Interviewer: The target is a bacteriophage minor capsid protein from Coriobacteriia, possibly a single domain of it: MAPDVMEAAKAAIEALGYGPVLLTRLAASRGHDDAVVLRPMPTADAVRHMDGTRRVGYVLQVIVKDTSEAKAMGDAYDLADALDGADLSSPTGSYGFTSAALYTEPQEITPPEGGPYLWEFRIKATITIEKG

The starting binder is a nanobody, numbered sequentially along its chain: QVQLVESGGGLVQPGGSLRLSCVDSRSTLRILAGNWYRQAPGKERELVAALSFRDRTDYADSVKGRFTISRDNAKNTVYLQMRDLKPEDTAVYYCNLVFKFRLRPTPWGQGTQVTVSS

Predicted structure:
Amino acid sequence: MAPDVMEAAKAAIEALGYGPVLLTRLAASRGHDDAVVLRPMPTADAVRHMDGTRRVGYVLQVIVKDTSEAKAMGDAYDLADALDGADLSSPTGSYGFTSAALYTEPQEITPPEGGPYLWEFRIKATITIEKG
Amino acid sequence: QVQLVESGGGLVQPGGSLRLSCVDSRSTLRILAGNWYRQAPGKERELVAALSFRDRTDYADSVKGRFTISRDNAKNTVYLQMRDLKPEDTAVYYCNLVFKFRLRPTPWGQGTQVTVSS
Repeated sequence: MAPDVMEAAKAAIEALGYGPVLLTRLAASRGHDDAVVLRPMPTADAVRHMDGTRRVGYVLQVIVKDTSEAKAMGDAYDLADALDGADLSSPTGSYGFTSAALYTEPQEITPPEGGPYLWEFRIKATITIEKG
Repeated sequence: QVQLVESGGGLVQPGGSLRLSCVDSRSTLRILAGNWYRQAPGKERELVAALSFRDRTDYADSVKGRFTISRDNAKNTVYLQMRDLKPEDTAVYYCNLVFKFRLRPTPWGQGTQVTVSS
């Protein structure tokens, strides 16, 4: 089973009162002008242990969409602060969780013409995946 | 072990007011969010009010304008101020809290009964 880090992060963001949290590609989220989009990024710091377990930096992109520039930016900084150091343990046990940390600071993405403001940051969750 | 306590419920006449309190005596961590739900007999638990990170609020349409969610950081407590209570507000009210680091809602407590009847 694939590690459900995206689902753990979605639950954490929603628990903080943000959303809807969408796991679709950014372009597919066009019907939601006020939302958070989560995307997986290339993994970091992969290490394979002798017992076949893998320790990986699971990198998440968090994109805040809002029709208000101040809200998009403020929410991005607030979420980055809240998720830095957060417990993103899997409720299903699909991976071992070690830590989560801010990976890149919030920055603006050029919005599509007529579209909402977009701000993004990245979180790295250090996790352990058991061999299958 | 979670020690979440809802309190402040009671019997009140239509048009009356109550203030519910939500506290977890075990935690010294900062509250980042809090929610109030209610469940009437035979119905599903429904979200009533939400206090998000940085104190943005959201309310169910049925209570908007009558209920106010707030917190007191010094007491590490989240409140639900209910005004202009109606018989349809009769339910057991439950809260949960989201603390820094954990970012998961606390398990449900026993709840507090609110009864609105003439």

Where does it sit?

Designer: Against two helical stretches of the target, around A12 to L16 and D78 to L83, and the loops that follow them. The site mixes nonpolar side chains with exposed backbone and several aspartates. All structures and binding effects here are computed, not measured.

Interviewer: Up, down or flat: binding after S52→N + R54→A in the binder?

Designer: Sharply down, by prediction. In CDR2, S52 rests against target G17 and R54 forms a salt bridge with target D78. The variant has no reliable pose. Losing that charge pair is a plausible cause, but the asparagine could also contribute.

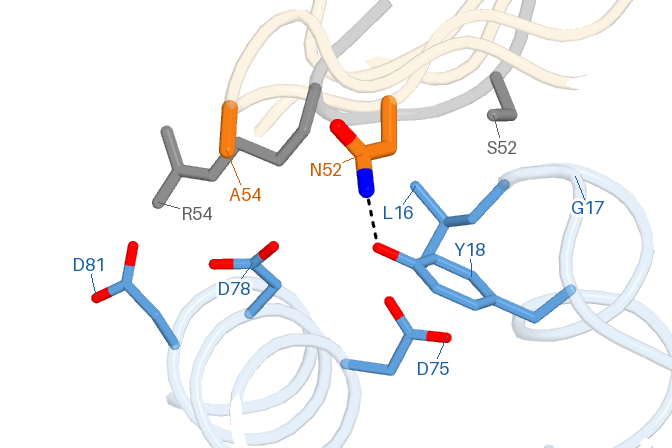
S52→N + R54→A near target G17 and D78, with old side chains in gray, new ones in orange and target residues in blue. The close-ups each come from a single predicted structure, whose polar contacts are dashed; the description keeps to bonds found in a majority of the models.

Interviewer: Were the binder to carry L103→D, how would it fare against the running best?

Designer: Likely far worse. L103, in CDR3, nestles among target A12, L16 and A86, and with aspartate there the model cannot place the binder confidently. A charge is presumably costly to bury in such a nonpolar patch.

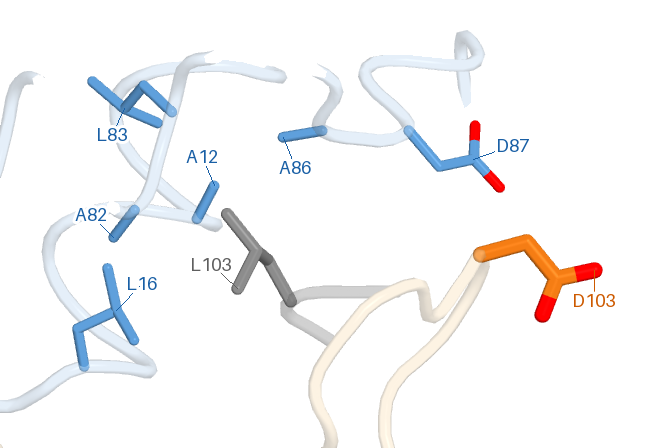
L103→D laid onto the earlier pose, beside target A12, L16 and A86.

Interviewer: Suppose R104→Q is introduced. What happens to binding?

Designer: It probably weakens greatly, and no dependable pose remains. Yet this CDR3 arginine only grazes target D87 and S89, so its contacts don't explain the size of the drop. Its positive charge may matter near an acidic surface.

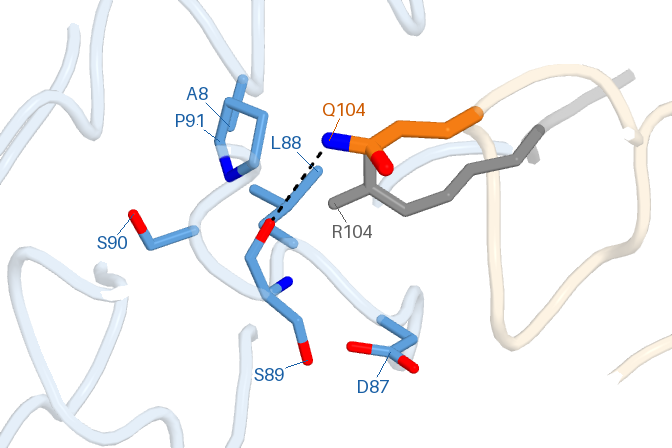
R104→Q near target D87 and S89.

Interviewer: Would the F53→H + V98→L variant bind less well than the running best?

Designer: Yes, much less well in the prediction, with its placement uncertain. F53 in CDR2 lies against target L16, Y18, D78 and A82 and makes a backbone hydrogen bond to L16, while V98 in CDR3 touches target A15. Histidine is smaller and more polar than phenylalanine, and leucine is bulkier than valine, so either might spoil the fit.

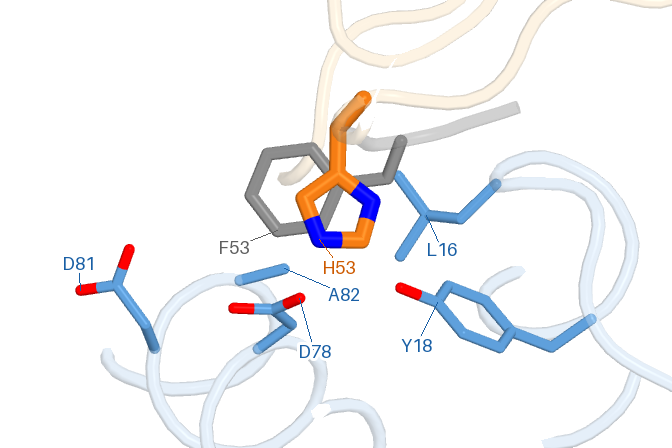
F53→H laid onto the earlier pose, among target L16, Y18, D78 and A82.

Interviewer: Should F53→A + R56→L be considered a gain-of-binding variant?

Designer: No, it is predicted to lose heavily, and no clear pose emerges. Alanine removes the ring at 53. Leucine removes the charge of R56, a CDR2 residue that leans on target Y18 and pairs with D75, though it also sits near the like-charged K71. The two effects can't be separated.

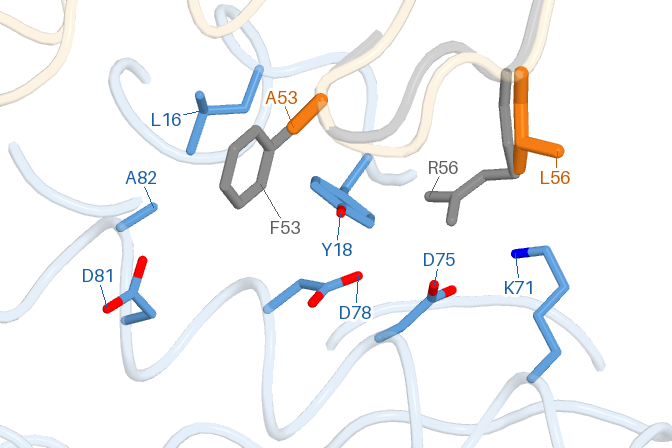
F53→A + R56→L near target L16, Y18, K71 and D75.

Interviewer: And A33→D + F53→Y: up, down or flat?

Designer: Predicted to be far down, without a trustworthy pose. A33 in CDR1 touches target L16, so aspartate would put a charge beside a hydrophobic side chain. Tyrosine keeps the ring at 53 but adds a hydroxyl that needs room and a partner. Either could be responsible.

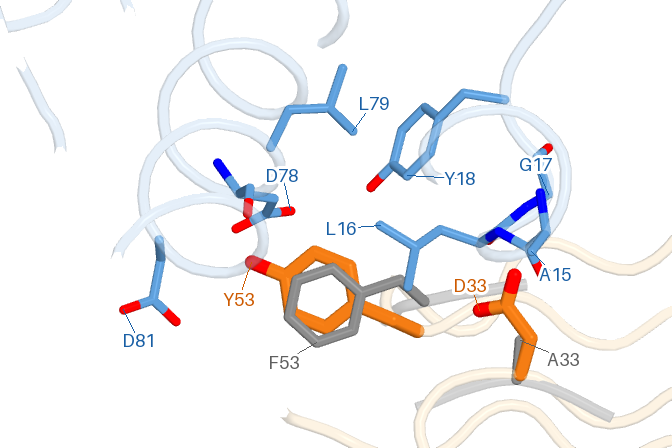
A33→D + F53→Y laid onto the earlier pose, near target L16, Y18 and D78.

Interviewer: How would a binder carrying L103→P compare with the running best?

Designer: Likely much worse, and it finds no settled position. Proline cannot reach as far as leucine toward target A12, L16 and A86, and it constrains the backbone, which may reshape CDR3.

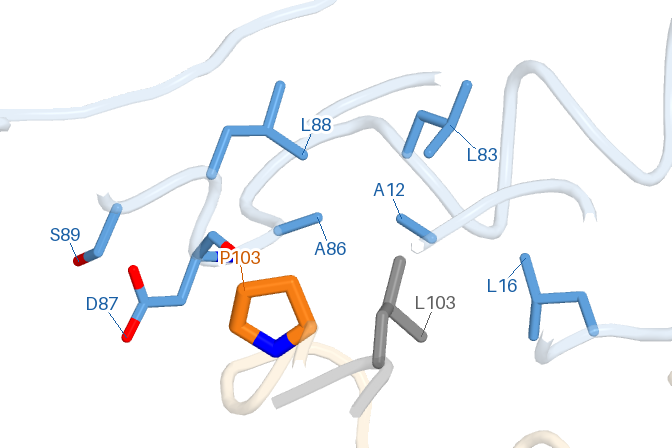
L103→P beside target A12, L16 and A86.

Interviewer: Suppose that position takes L103→M instead. What happens?

Designer: Binding is expected to fall steeply here too, with no convincing pose. Methionine is nonpolar and similar in size, but unbranched and more flexible. Taken with aspartate and proline, this suggests the patch needs leucine's shape as well as its hydrophobicity.

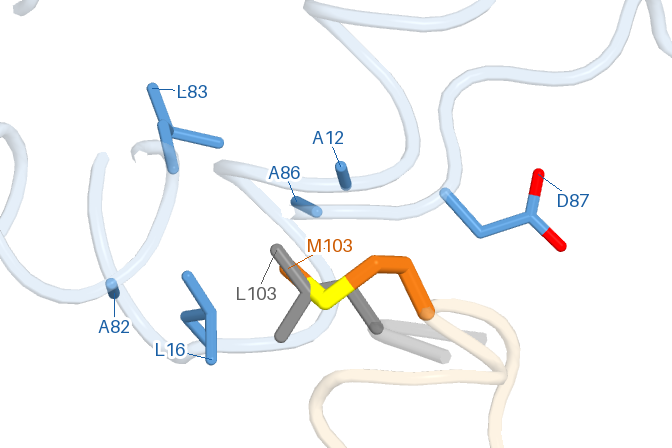
L103→M beside target A12, L16 and A86.

Interviewer: Would V98→M + R104→A bind less well than the running best?

Designer: Yes, far less well by prediction, and the pose is unresolved. Methionine lengthens the side chain facing target A15, and alanine removes the charge near target D87. Replacing R104 is already costly on its own with glutamine, so this says little about position 98.

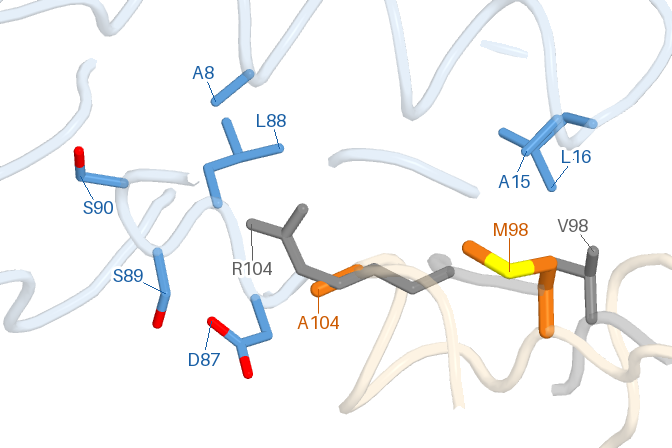
V98→M + R104→A near target A15, D87 and S89.

Interviewer: Does S52→L + R102→I count as a gain-of-binding variant?

Designer: Yes, it gains predicted binding and becomes the running best. L52 sits against target G17 as serine does, and I102 in CDR3 only brushes target D87, like the arginine it replaces. Binder A33 loses its packing on target L16. Leucine may cover the exposed glycine more fully, but the contacts don't account for the gain or show which mutation supplies it.

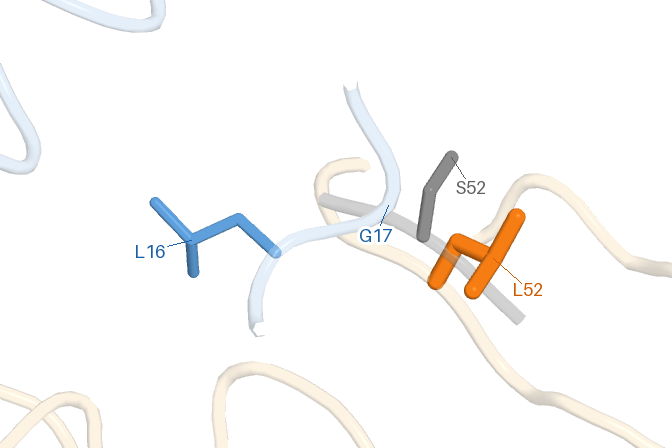
S52→L next to target L16 and G17.

Interviewer: Building on that, is binding up, down or flat after R30→S + K100→R?

Designer: Up, in the prediction, and both mutations carry forward. Position 30 in CDR1 has no lasting contact with the target either way. In CDR3, K100 hydrogen bonds to the backbone of target D81, and arginine keeps that bond while adding a salt bridge to the same residue. Its broad guanidinium group can engage both, which makes it the likelier contributor, although it isn't tested alone.

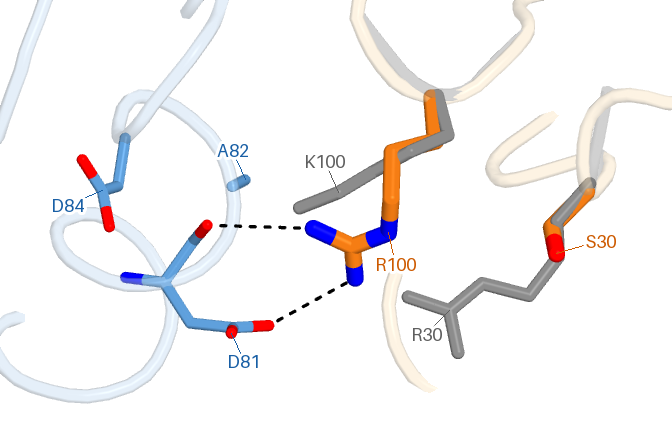
R30→S + K100→R, with target D81, A82 and D84.

Interviewer: Were this binder to carry F53→W + R56→Y, how would it fare?

Designer: Likely far worse than the running best. W53 keeps the backbone bond to target L16 and gains a hydrogen bond to Y18, but no longer packs against L16 or A82. R56, which in the running best bonds to the L16 backbone and rests on Y18, gives way to a tyrosine with no persistent contact. Binder R54 also loses a salt bridge it has by now with target D81. One new hydrogen bond apparently cannot repay all that.

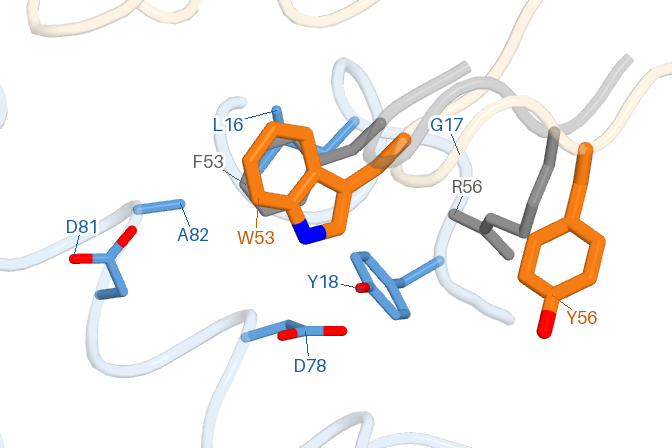
F53→W + R56→Y near target L16, Y18, D78 and A82.

Interviewer: Suppose R104→H is introduced. What then?

Designer: Binding probably weakens a great deal. In the running best, R104 forms a salt bridge with target D87 and a hydrogen bond to its backbone. Histidine, shorter and mostly neutral, hardly reaches D87. As with glutamine and alanine, the position seems to miss a long, positive side chain.

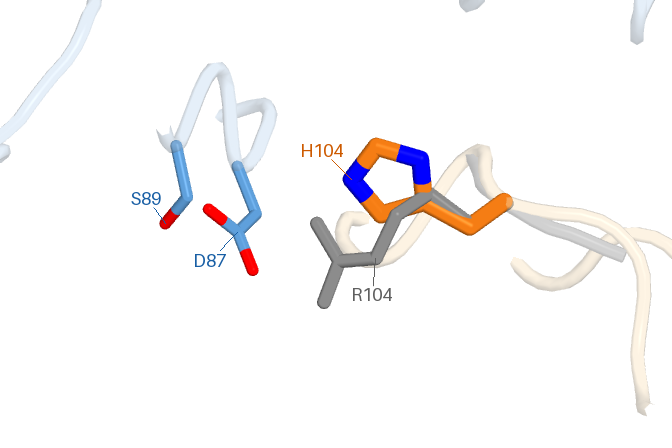
R104→H near target D87 and S89.

Interviewer: Would the L32→G + R56→V variant bind less well than the running best?

Designer: Yes, the prediction is much poorer, with no credible pose. Glycine removes the CDR1 leucine that presses on target L16 and may loosen the loop. Valine cannot make R56's side-chain bond to the L16 backbone, and is short for reaching Y18. Blame can't be assigned to just one.

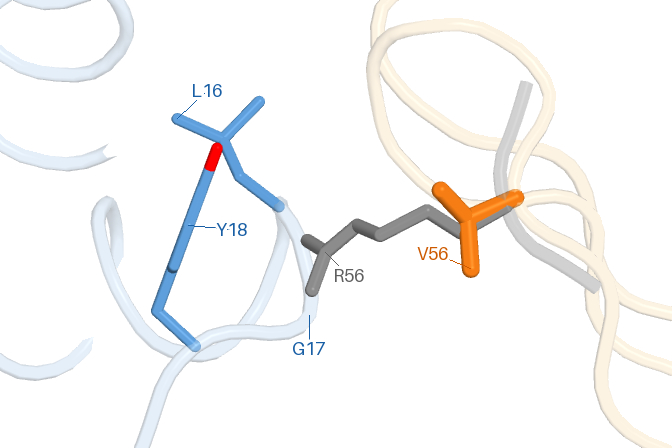
R56→V laid onto the earlier pose, near target L16, G17 and Y18.

Interviewer: Should R100→A + F101→N be considered a gain-of-binding variant?

Designer: No, it loses predicted binding, though less severely than the other losses. A100 gives up both interactions with target D81. N101 keeps the backbone hydrogen bond to target D87 but lacks the phenylalanine's packing on G85. That surviving bond, which needs no particular side chain, may help hold CDR3 in place.

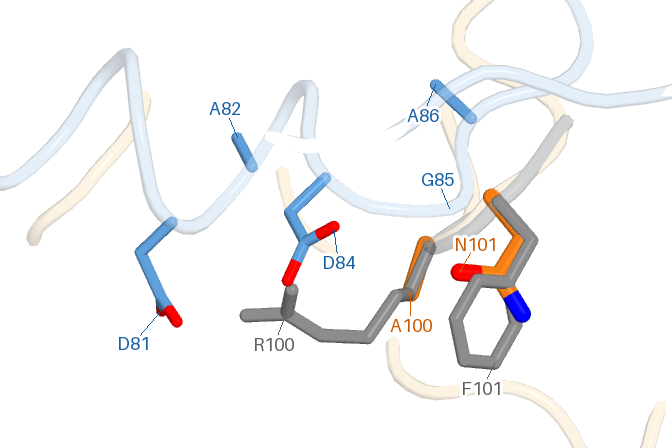
R100→A + F101→N near target D81 and G85.

Interviewer: Up, down or flat after A33→V?

Designer: Up, by prediction, so the valine is kept. In the running best, A33 only skims target A15, whereas V33 packs against L16, restoring a contact lost earlier. Binder R56 also no longer sits close to target K71. A somewhat larger nonpolar side chain plausibly fills a gap beside L16, a spot the earlier aspartate would suit poorly.

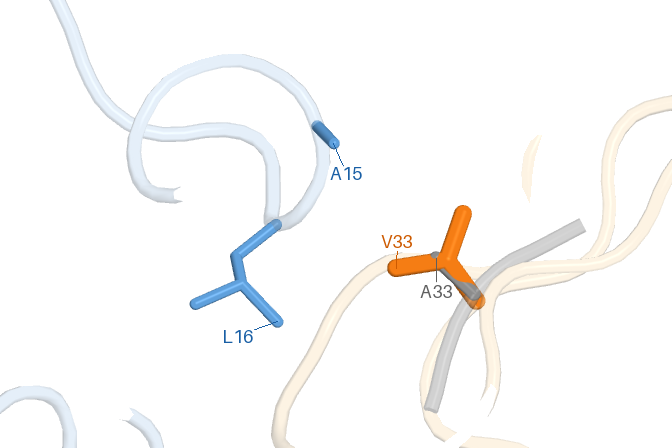
A33→V beside target A15 and L16.

Interviewer: Which design comes out best overall?

Designer: The one carrying R30→S + A33→V + S52→L + K100→R + R102→I. It is predicted to bind far better than the start, with a confidently modelled interface: QVQLVESGGGLVQPGGSLRLSCVDSRSTLSILVGNWYRQAPGKERELVAALLFRDRTDYADSVKGRFTISRDNAKNTVYLQMRDLKPEDTAVYYCNLVFRFILRPTPWGQGTQVTVSS

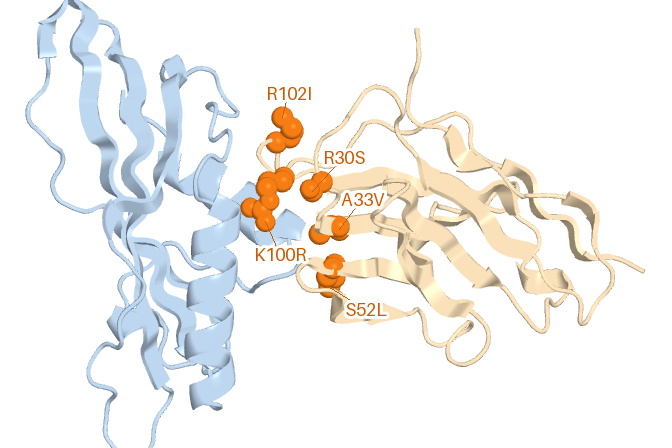
The whole final complex, with the target in pale blue, the binder in pale orange and side chains that differ from the start as orange spheres.

Interviewer: So what does this target want from a binder?

Designer: The predictions favor a close nonpolar fit around target L16, supplied by binder L32, V33, F53 and L103, with L52 on target G17, V98 on A15 and F101 on G85. Around that they favor arginines: R54 for target D78 and D81, R100 for D81, R104 for D87, and R56 for Y18 and the backbone of L16 and G17. Backbone hydrogen bonds from F53 and F101 secure the two target loops.

They disfavor charge in the nonpolar patch, removing those arginines, and reshaping L103 or F53, even conservatively. The evidence is firmest for L103, R104 and V33, where single mutations isolate the effect; the rest comes from paired mutations and modelled contacts.